# Designing an antibody against a Corynebacterium phosphopantetheine-binding protein

The antibody Fv in this walk-through covers a largely acidic surface of a phosphopantetheine-binding protein from Corynebacterium. Helices and a connecting loop present aspartates and glutamates, beside an exposed tyrosine and a small hydrophobic patch.

Target sequence, possibly one domain of the protein: MTAQRDRVAEFVCEILYIDDEDLIDGDDTDLREFGLDSVRFMMLLDALELTGEEGVVQRIFAVPTIRTLVEETCRR

Starting heavy and light variable domains: VH: EVQLQQSGAELVKPGASVKLSCKASGYTFTGFAIHWVKQRPGRGLEWIGRIRPYTGITKYNLKFKSKATLTVDKPSSTAYMQLSSLTSEDSAVYYCARRRRGPRRTLGYWGQGTTLTVSS VL: QAVVTQESALTTSPGETVTLTCRSSTGAVTTLHFANWVQEKPRHLFTGLIGGTSKRDPGVPARFSGSLIGNKAALTITGAQTEDEAIYFCALVINFHEVFGGGTKLTVL

Backbone model:
Amino acid sequence: MTAQRDRVAEFVCEILYIDDEDLIDGDDTDLREFGLDSVRFMMLLDALELTGEEGVVQRIFAVPTIRTLVEETCRR
Amino acid sequence: EVQLQQSGAELVKPGASVKLSCKASGYTFTGFAIHWVKQRPGRGLEWIGRIRPYTGITKYNLKFKSKATLTVDKPSSTAYMQLSSLTSEDSAVYYCARRRRGPRRTLGYWGQGTTLTVSS
Amino acid sequence: QAVVTQESALTTSPGETVTLTCRSSTGAVTTLHFANWVQEKPRHLFTGLIGGTSKRDPGVPARFSGSLIGNKAALTITGAQTEDEAIYFCALVINFHEVFGGGTKLTVL
């Protein structure tokens, strides 16, 4: 989980062009507050190999956080 | 006050290795990536790579992947760049830099630079 | 290998408007490239100006602005001043790498 969390955080920080300190609520930080738009959302899902199933996309879109992304990468 | 203090000038022979340091102060070291940049006279800037001290994860410009190794020492809030198999093409000023806080900010904090001279 | 290209030199006069451009070899520059502009003055003094295409860093004078013009990122100095004489670098994020341009030397006469 820690290694997977670190991989997810890496992509989040690179795609949103932010640093770890910008994650003010840690893994529960609402990524929409940091410029997550539809294009960047799809880039993030592609980078994490999560684009294959609509149910996954909908769950992440509802709660767009590192925690949700980690959970979905572990579920697949 | 955010400061990045770099190690002093180095004069080295071809084929050797050198380890440059960048000591951070005035902020939480693990909160921000440390970027490394090469500057040669008349040739502009080249991004070498960056390291995220929180995780230790690195990303390298492919051009420098076999040349540079980035590390950190969290207790001393110090980032390091080792350059190996030195040639005259490695003679340059090397900077560490940090992005300003907030989304979409520049590399707003720069070290003073370390001059590396590789000569036979 | 992505190449970022800038004008090598530009000359302007105090009070004039000058625009510096930043082009990518990979195609049109968009907001996804996070165009950044950094100023270098003598004695290796680097100052961040514009991040994320158009966002001015704190304390940067309002005469500096960033935009996308055509397929390029642009830094515009509206009402250039003599202290704006410097080298200006752009950087783009391309395939998760920071790619710097060669820099534009701006002369203000």

All structures and changes in binding described here are computed predictions, unconfirmed by measurement. Numbering is sequential along each chain. Antibody residues are marked heavy or light, and all others belong to the target. Each step mutates the running best, initially the starting design.

## Step 1: heavy p.Thr28Asp, light p.Phe96Tyr

Heavy Thr28 in CDR-H1 grazes Glu21, and light Phe96 in CDR-L3 rests against Glu14 and Ile15. The mutant ranks far worse and is discarded. Heavy Asp28 makes no stable contact, light Tyr96 moves to Ile24, and several CDR-H2 contacts disappear. Either the added hydroxyl or the negative charge near an acidic surface may shift the pose.

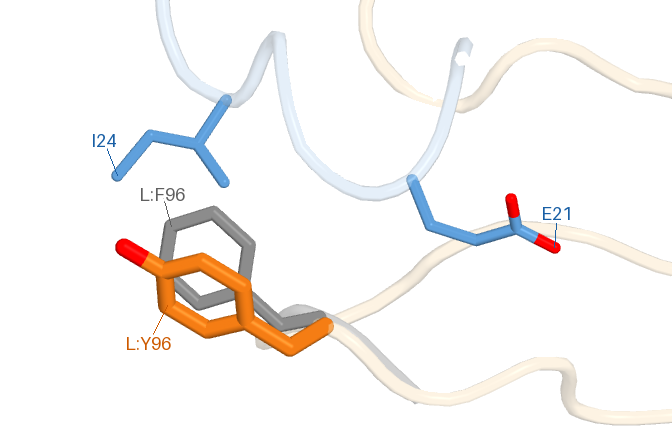
Light p.Phe96Tyr, with the old binder laid onto the new pose, shows the old side chain in gray, the new in orange, and target Glu21 and Ile24 in blue. Throughout, dashed lines are the polar contacts of just the one model drawn; the text follows the consensus of the predictions, so the two can differ.

## Step 2: heavy p.Arg50Thr, light p.Asn36Pro, light p.Phe96Trp

Heavy Arg50 in CDR-H2 forms salt bridges with Glu10 and Glu14, light Asn36 in CDR-L1 hydrogen-bonds to Tyr17, and light Phe96 meets Glu14 and Ile15. Predicted affinity is about unchanged, so the running best stays. Those polar bonds vanish, as does the bridge from heavy Arg52 to Glu10, but light Trp96 additionally reaches Phe11 and Ala47. Its larger ring may offset the losses.

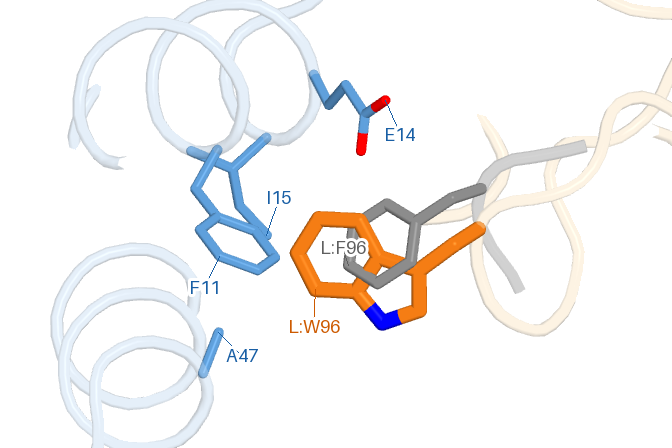
Light p.Phe96Trp with target Phe11, Glu14, Ile15 and Ala47.

## Step 3: heavy p.Gly31Ser, heavy p.Arg99Lys

Heavy Gly31 in CDR-H1 makes backbone hydrogen bonds with Asp20 and Glu21. Heavy Arg99 in CDR-H3 lies against Tyr17, bonds to the Ile18 backbone and pairs with Asp19. These mutations are expected to reduce affinity and are dropped. Heavy Ser31 loses Asp20, while heavy Lys99 bonds to the Tyr17 backbone and loses Asp19. Either loss could contribute.

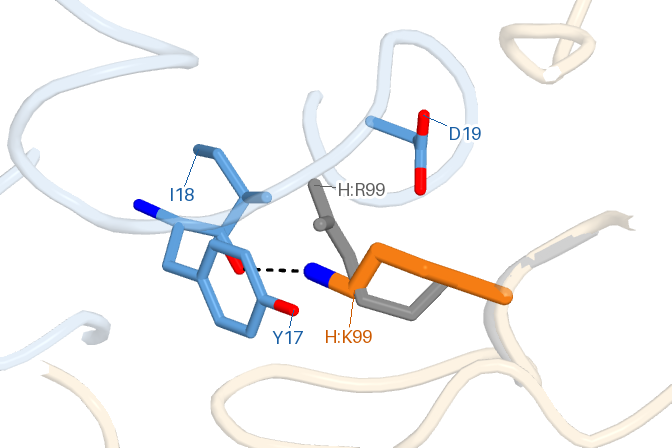
Heavy p.Arg99Lys with target Tyr17, Ile18 and Asp19.

## Step 4: heavy p.Arg101Lys, light p.Phe34Asn

Heavy Arg101 in CDR-H3 forms a salt bridge with Glu21, and light Phe34 in CDR-L1 covers Leu16 and Tyr17. The pair ranks better and becomes the running best. Heavy Lys101 touches Glu21 without the bridge, while light Asn34 keeps Tyr17 and hydrogen-bonds to Arg40. That bond may help, as may new packing between heavy Arg104 and Tyr17.

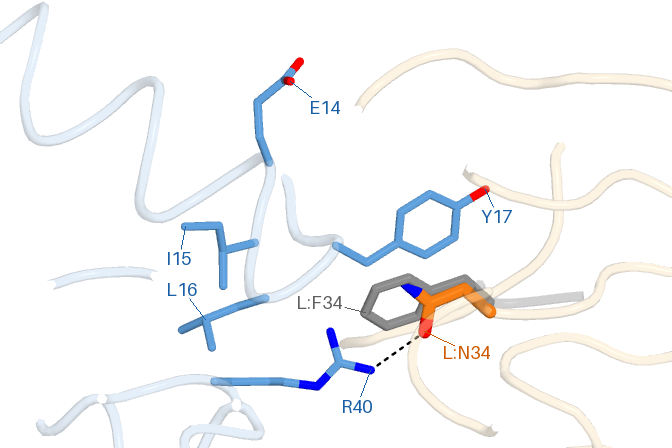
Light p.Phe34Asn with target Leu16, Tyr17 and Arg40.

## Step 5: heavy p.Ile57Leu, light p.Phe96Ile

Heavy Ile57 in CDR-H2 now contacts Asp6 and Glu10, while light Phe96 sits on Glu14 and Ile15. This variant ranks worse and is set aside. Heavy Leu57 keeps the same partners, but light Ile96 only brushes Glu14, and heavy Arg52 loses its Glu10 bridge. A smaller, branched side chain probably covers less surface than the ring.

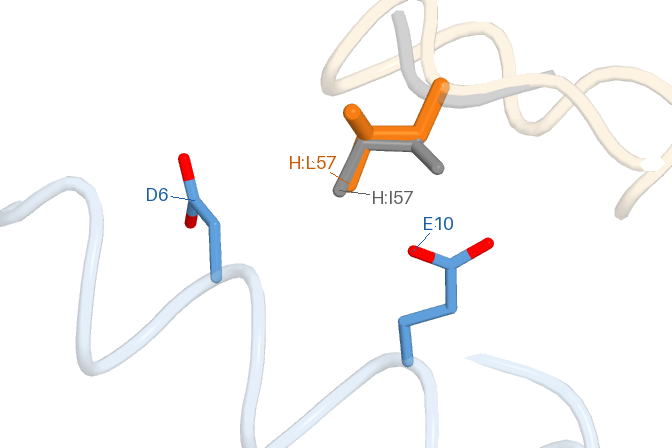
Heavy p.Ile57Leu with target Asp6 and Glu10.

## Step 6: heavy p.Gly31Ala, light p.Phe96Ile

Heavy Gly31 holds the backbone of Asp20 and Glu21, and light Phe96 contacts Glu14 and Ile15. The combination is expected to reduce affinity greatly and is rejected. No reliable pose emerges, so contacts cannot explain the result. Step 5 shares the light mutation and suffers less, which hints that a methyl group at heavy position 31 adds harm.

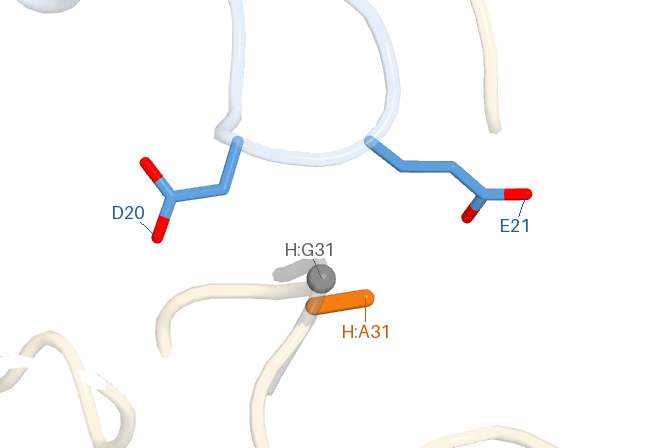
Heavy p.Gly31Ala with target Asp20 and Glu21.

## Step 7: heavy p.Arg99Tyr, heavy p.Gly102Glu

Within CDR-H3, heavy Arg99 engages Tyr17, Ile18 and Asp19, and the backbone of heavy Gly102 bonds to Asp22. The design ranks worse, and neither mutation is kept. Heavy Tyr99 hardly reaches Asp19, heavy Glu102 has no lasting partner, and heavy Pro103 leaves target Phe34. Removing a positive charge and adding a negative one probably suits this acidic stretch poorly.

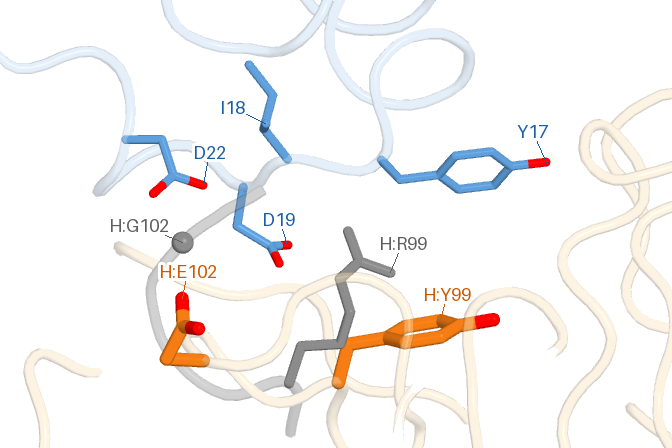
Heavy p.Arg99Tyr and p.Gly102Glu with target Tyr17, Ile18, Asp19 and Asp22.

## Step 8: heavy p.Arg99Pro, light p.Asn34Phe, light p.Val93Ser

Heavy Arg99, light Asn34 and CDR-L3's light Val93 all touch Tyr17. The arginine also bonds to Ile18 and Asp19, and the asparagine to Arg40. Predicted affinity falls, leaving the running best unchanged. Both light replacements still meet Tyr17 and heavy Pro99 touches Asp19, but the polar bonds are gone. Proline may also distort CDR-H3, where neighbouring contacts are lost.

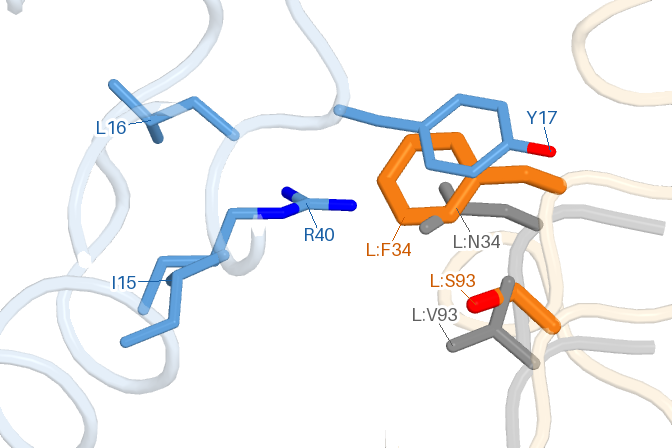
Light p.Asn34Phe and p.Val93Ser with target Ile15, Leu16, Tyr17 and Arg40.

## Step 9: heavy p.Gly31Asn, light p.Phe96Asn

Asparagine replaces both heavy Gly31, bonded to Asp20 and Glu21, and light Phe96, lying against Glu14 and Ile15. The result ranks far worse and is discarded. Its pose is too uncertain to interpret. Crowding at the glycine site and loss of aromatic packing are both plausible causes.

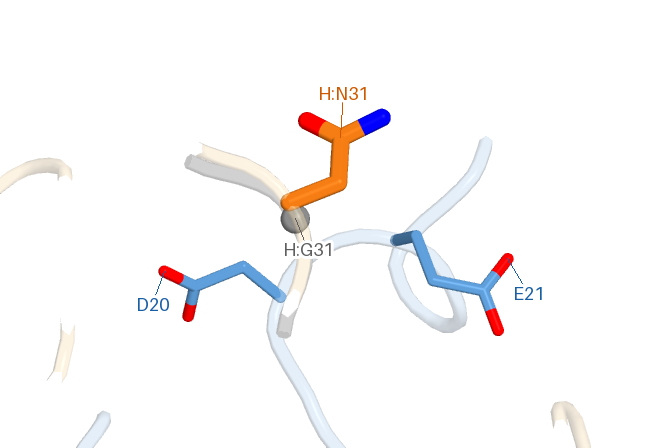
Heavy p.Gly31Asn with target Asp20 and Glu21.

## Step 10: heavy p.Tyr54Gln, heavy p.Ile57Phe, light p.Asn36Asp

In CDR-H2, heavy Tyr54 touches Asp20 and heavy Ile57 touches Asp6 and Glu10. Light Asn36 hydrogen-bonds to Tyr17. The variant ranks about level and is not adopted. Both heavy replacements retain their partners, while light Asp36 and heavy Arg104 lose their bonds to Tyr17. As in step 2, the bond from light Asn36 appears dispensable.

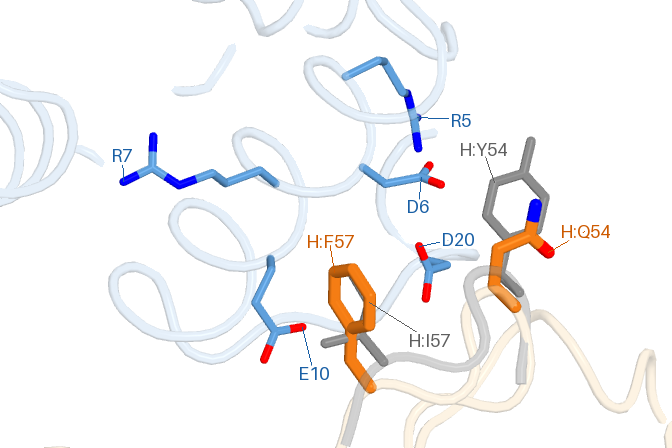
Heavy p.Ile57Phe and p.Tyr54Gln with target Asp6, Glu10 and Asp20.

## Step 11: heavy p.Tyr54Arg, light p.His97Val

Heavy Tyr54 rests on Asp20, whereas light His97 in CDR-L3 has no stable target contact. Together the mutations are expected to enhance affinity, and both join the running best. Heavy Arg54 forms salt bridges with Asp6 and Asp20, apparently outweighing repulsion from nearby Arg5. Light Val97 stays out of contact, although an indirect contribution remains possible.

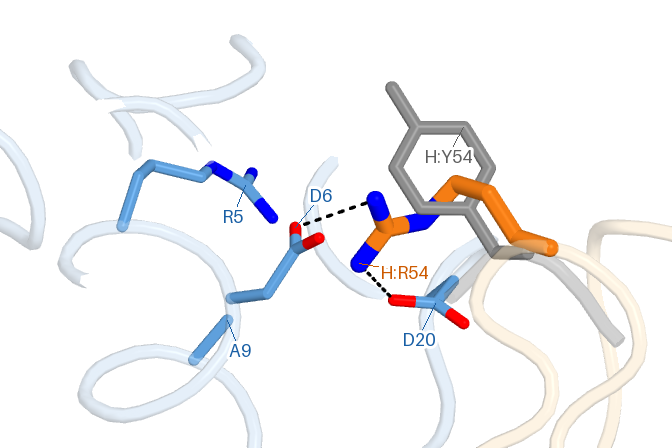
Heavy p.Tyr54Arg with target Arg5, Asp6, Ala9 and Asp20.

## Step 12: heavy p.Thr30Ser, heavy p.Arg104Asp, light p.Asn34Phe

Heavy Thr30 in CDR-H1 skims Asp20, and heavy Arg104 shares a backbone hydrogen bond with Tyr17. Light Asn34 now touches only Tyr17. This trio ranks better and is carried forward. Heavy Ser30 remains peripheral, heavy Asp104 makes no stable contact, light Phe34 regains Leu16, and heavy Arg99 gains a salt bridge to Asp22. The added packing and bridge may explain the gain. With the Arg40 bond already absent, restoring the ring probably sacrifices little.

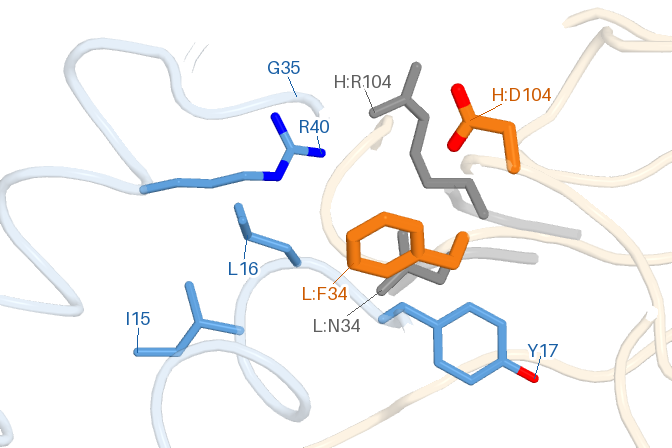
Light p.Asn34Phe and heavy p.Arg104Asp with target Leu16, Tyr17 and Arg40.

## Step 13: heavy p.Ser30Thr, heavy p.Gly31His, heavy p.Arg99Lys

Heavy Ser30 grazes Asp20, heavy Gly31 bonds to Asp20 and Glu21, and heavy Arg99 touches Tyr17 while pairing with Asp19 and Asp22. The set ranks worse and is dropped. Heavy Thr30 stays marginal, and heavy His31 keeps the backbone bonds and adds contact with Glu21. Heavy Lys99 retains only Tyr17, so lost charge pairing may contribute, but no mutation is isolated.

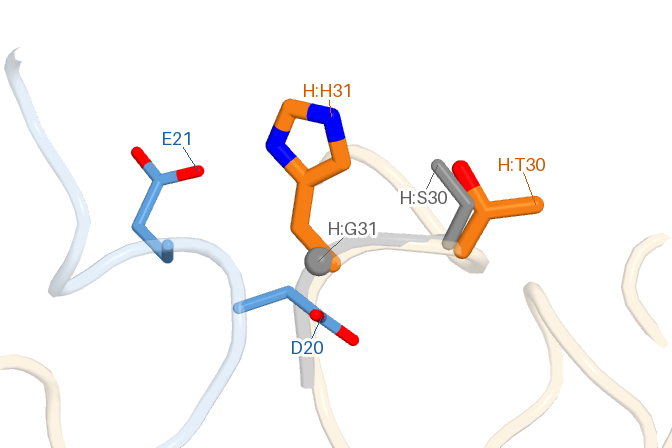
Heavy p.Gly31His and p.Ser30Thr with target Asp20 and Glu21.

## Step 14: heavy p.Arg99Lys, heavy p.Arg105Ser

Heavy Arg99 bridges to Asp19 and Asp22 beside Tyr17, which heavy Arg105 in CDR-H3 scarcely reaches. Expected affinity holds about steady, and the running best stays. Heavy Ser105 remains marginal, while heavy Lys99 exchanges the salt bridges for a bond to the Tyr17 backbone. Lysine thus seems tolerable in some combinations, perhaps because it preserves the charge.

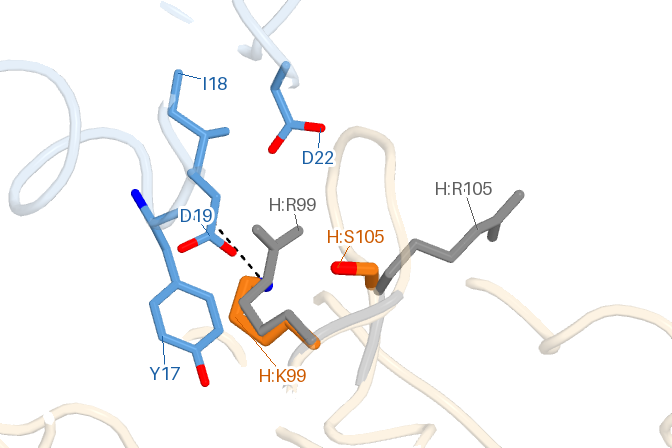
Heavy p.Arg99Lys and p.Arg105Ser with target Tyr17, Ile18, Asp19 and Asp22.

## Step 15: heavy p.Ser30Thr, heavy p.Arg54Tyr, heavy p.Arg99Lys

Heavy Ser30 brushes Asp20, heavy Arg54 pairs with Asp6 and Asp20, and heavy Arg99 with Asp19 and Asp22. The mutations are expected to reduce affinity and are not kept. Heavy Thr30 and heavy Tyr54 make only glancing contact, and heavy Lys99 behaves as in step 14. Since that step ranks level, the lost bridges of heavy Arg54 are a likely cost.

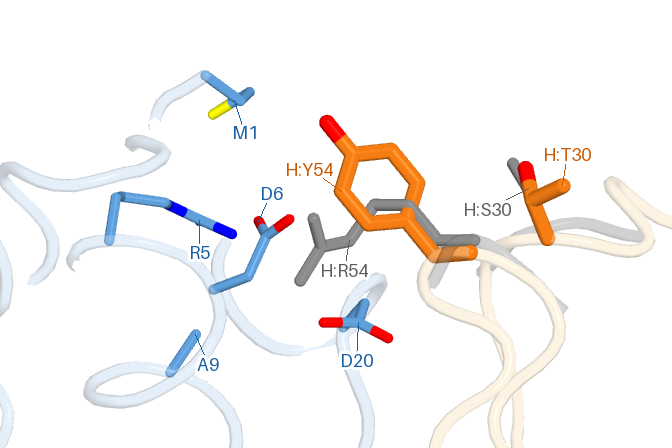
Heavy p.Arg54Tyr and p.Ser30Thr with target Arg5, Asp6 and Asp20.

## Step 16: heavy p.Arg99Lys, light p.His33Asn

Heavy Arg99 contacts Tyr17, Asp19 and Asp22, while light His33 in CDR-L1 has no regular target partner. The ranking is essentially unchanged, and neither mutation is adopted. Light Asn33 also makes no stable contact. Heavy Lys99 again bonds to the Tyr17 backbone, which may compensate for the missing salt bridges.

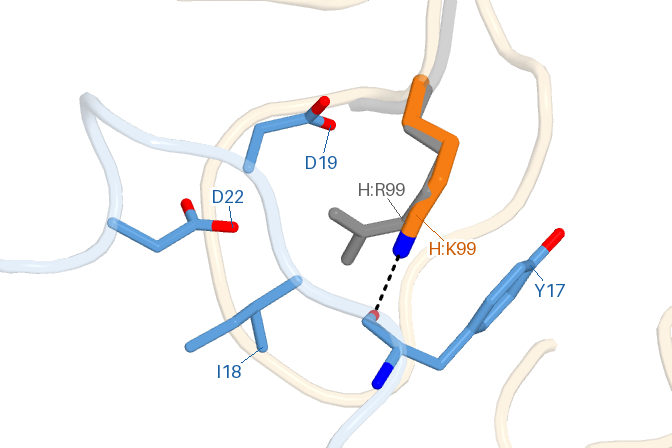
Heavy p.Arg99Lys with target Tyr17, Ile18, Asp19 and Asp22.

## Step 17: heavy p.Ser30Thr, heavy p.Arg52Tyr

Heavy Ser30 skims Asp20, and heavy Arg52 in CDR-H2 forms salt bridges with Glu10 and Asp19. This design ranks far worse and is rejected. Heavy Tyr52 only grazes Glu10, Asp19 and their neighbours, so lost charge pairing is the likeliest cause. Heavy Thr30 still skims Asp20, but every variant restoring it ranks worse, so it may share the blame.

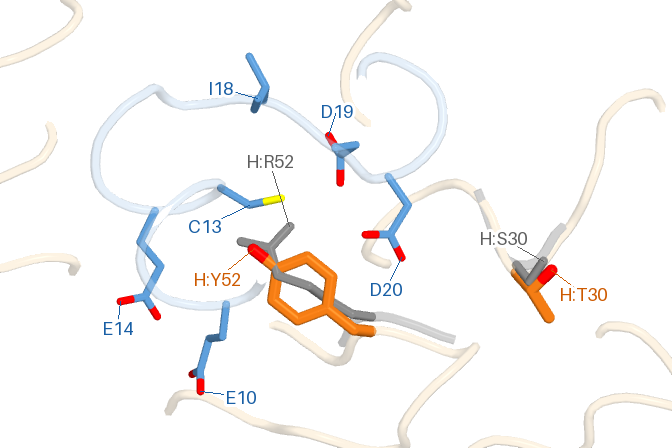
Heavy p.Arg52Tyr and p.Ser30Thr with target Glu10, Cys13, Glu14, Ile18, Asp19 and Asp20.

## The resulting design

The overall best comes from step 12 and ranks far better than the start, with a confidently predicted interface. It carries heavy p.Thr30Ser, p.Tyr54Arg, p.Arg101Lys and p.Arg104Asp, plus light p.His97Val. Light position 34 has returned to phenylalanine.

Its sequences: VH: EVQLQQSGAELVKPGASVKLSCKASGYTFSGFAIHWVKQRPGRGLEWIGRIRPRTGITKYNLKFKSKATLTVDKPSSTAYMQLSSLTSEDSAVYYCARRRKGPDRTLGYWGQGTTLTVSS VL: QAVVTQESALTTSPGETVTLTCRSSTGAVTTLHFANWVQEKPRHLFTGLIGGTSKRDPGVPARFSGSLIGNKAALTITGAQTEDEAIYFCALVINFVEVFGGGTKLTVL

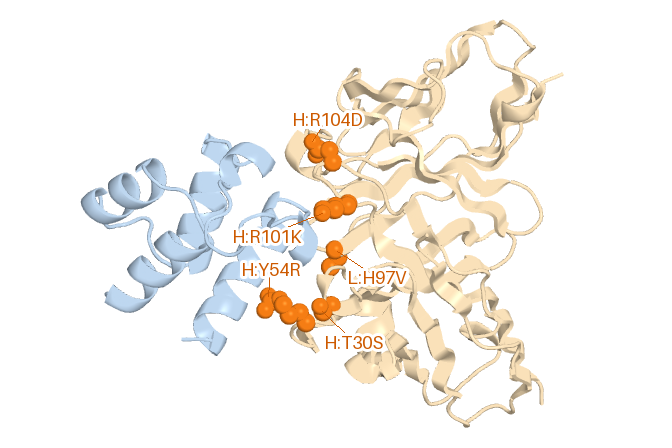
The whole final complex, with the target pale blue, the binder pale orange and side chains that differ from the start as orange spheres.

## What this target wants

The predictions favor positive side chains placed directly against the target's acids: heavy Arg52 at Glu10 and Asp19, heavy Arg54 at Asp6 and Asp20, and heavy Arg99 at Asp19 and Asp22, where lysine is sometimes tolerated. Placement seems to matter more than total charge, since variants lacking heavy Arg50, heavy Arg104 or heavy Arg105 rank level or better.

They also favor glycine at heavy 31, against the backbone of Asp20 and Glu21, and phenylalanine or possibly tryptophan at light 96, over Glu14 and Ile15. In the best model, light Phe34, light Val93 and light Glu98 surround Tyr17, while the untested light Leu32 covers Val39, Arg40 and Met43.

The predictions argue against larger residues at heavy 31, tyrosine at heavy 52, tyrosine or proline at heavy 99, glutamate at heavy 102, and tyrosine, isoleucine or asparagine at light 96. Because every step combines mutations, each of these preferences remains an inference.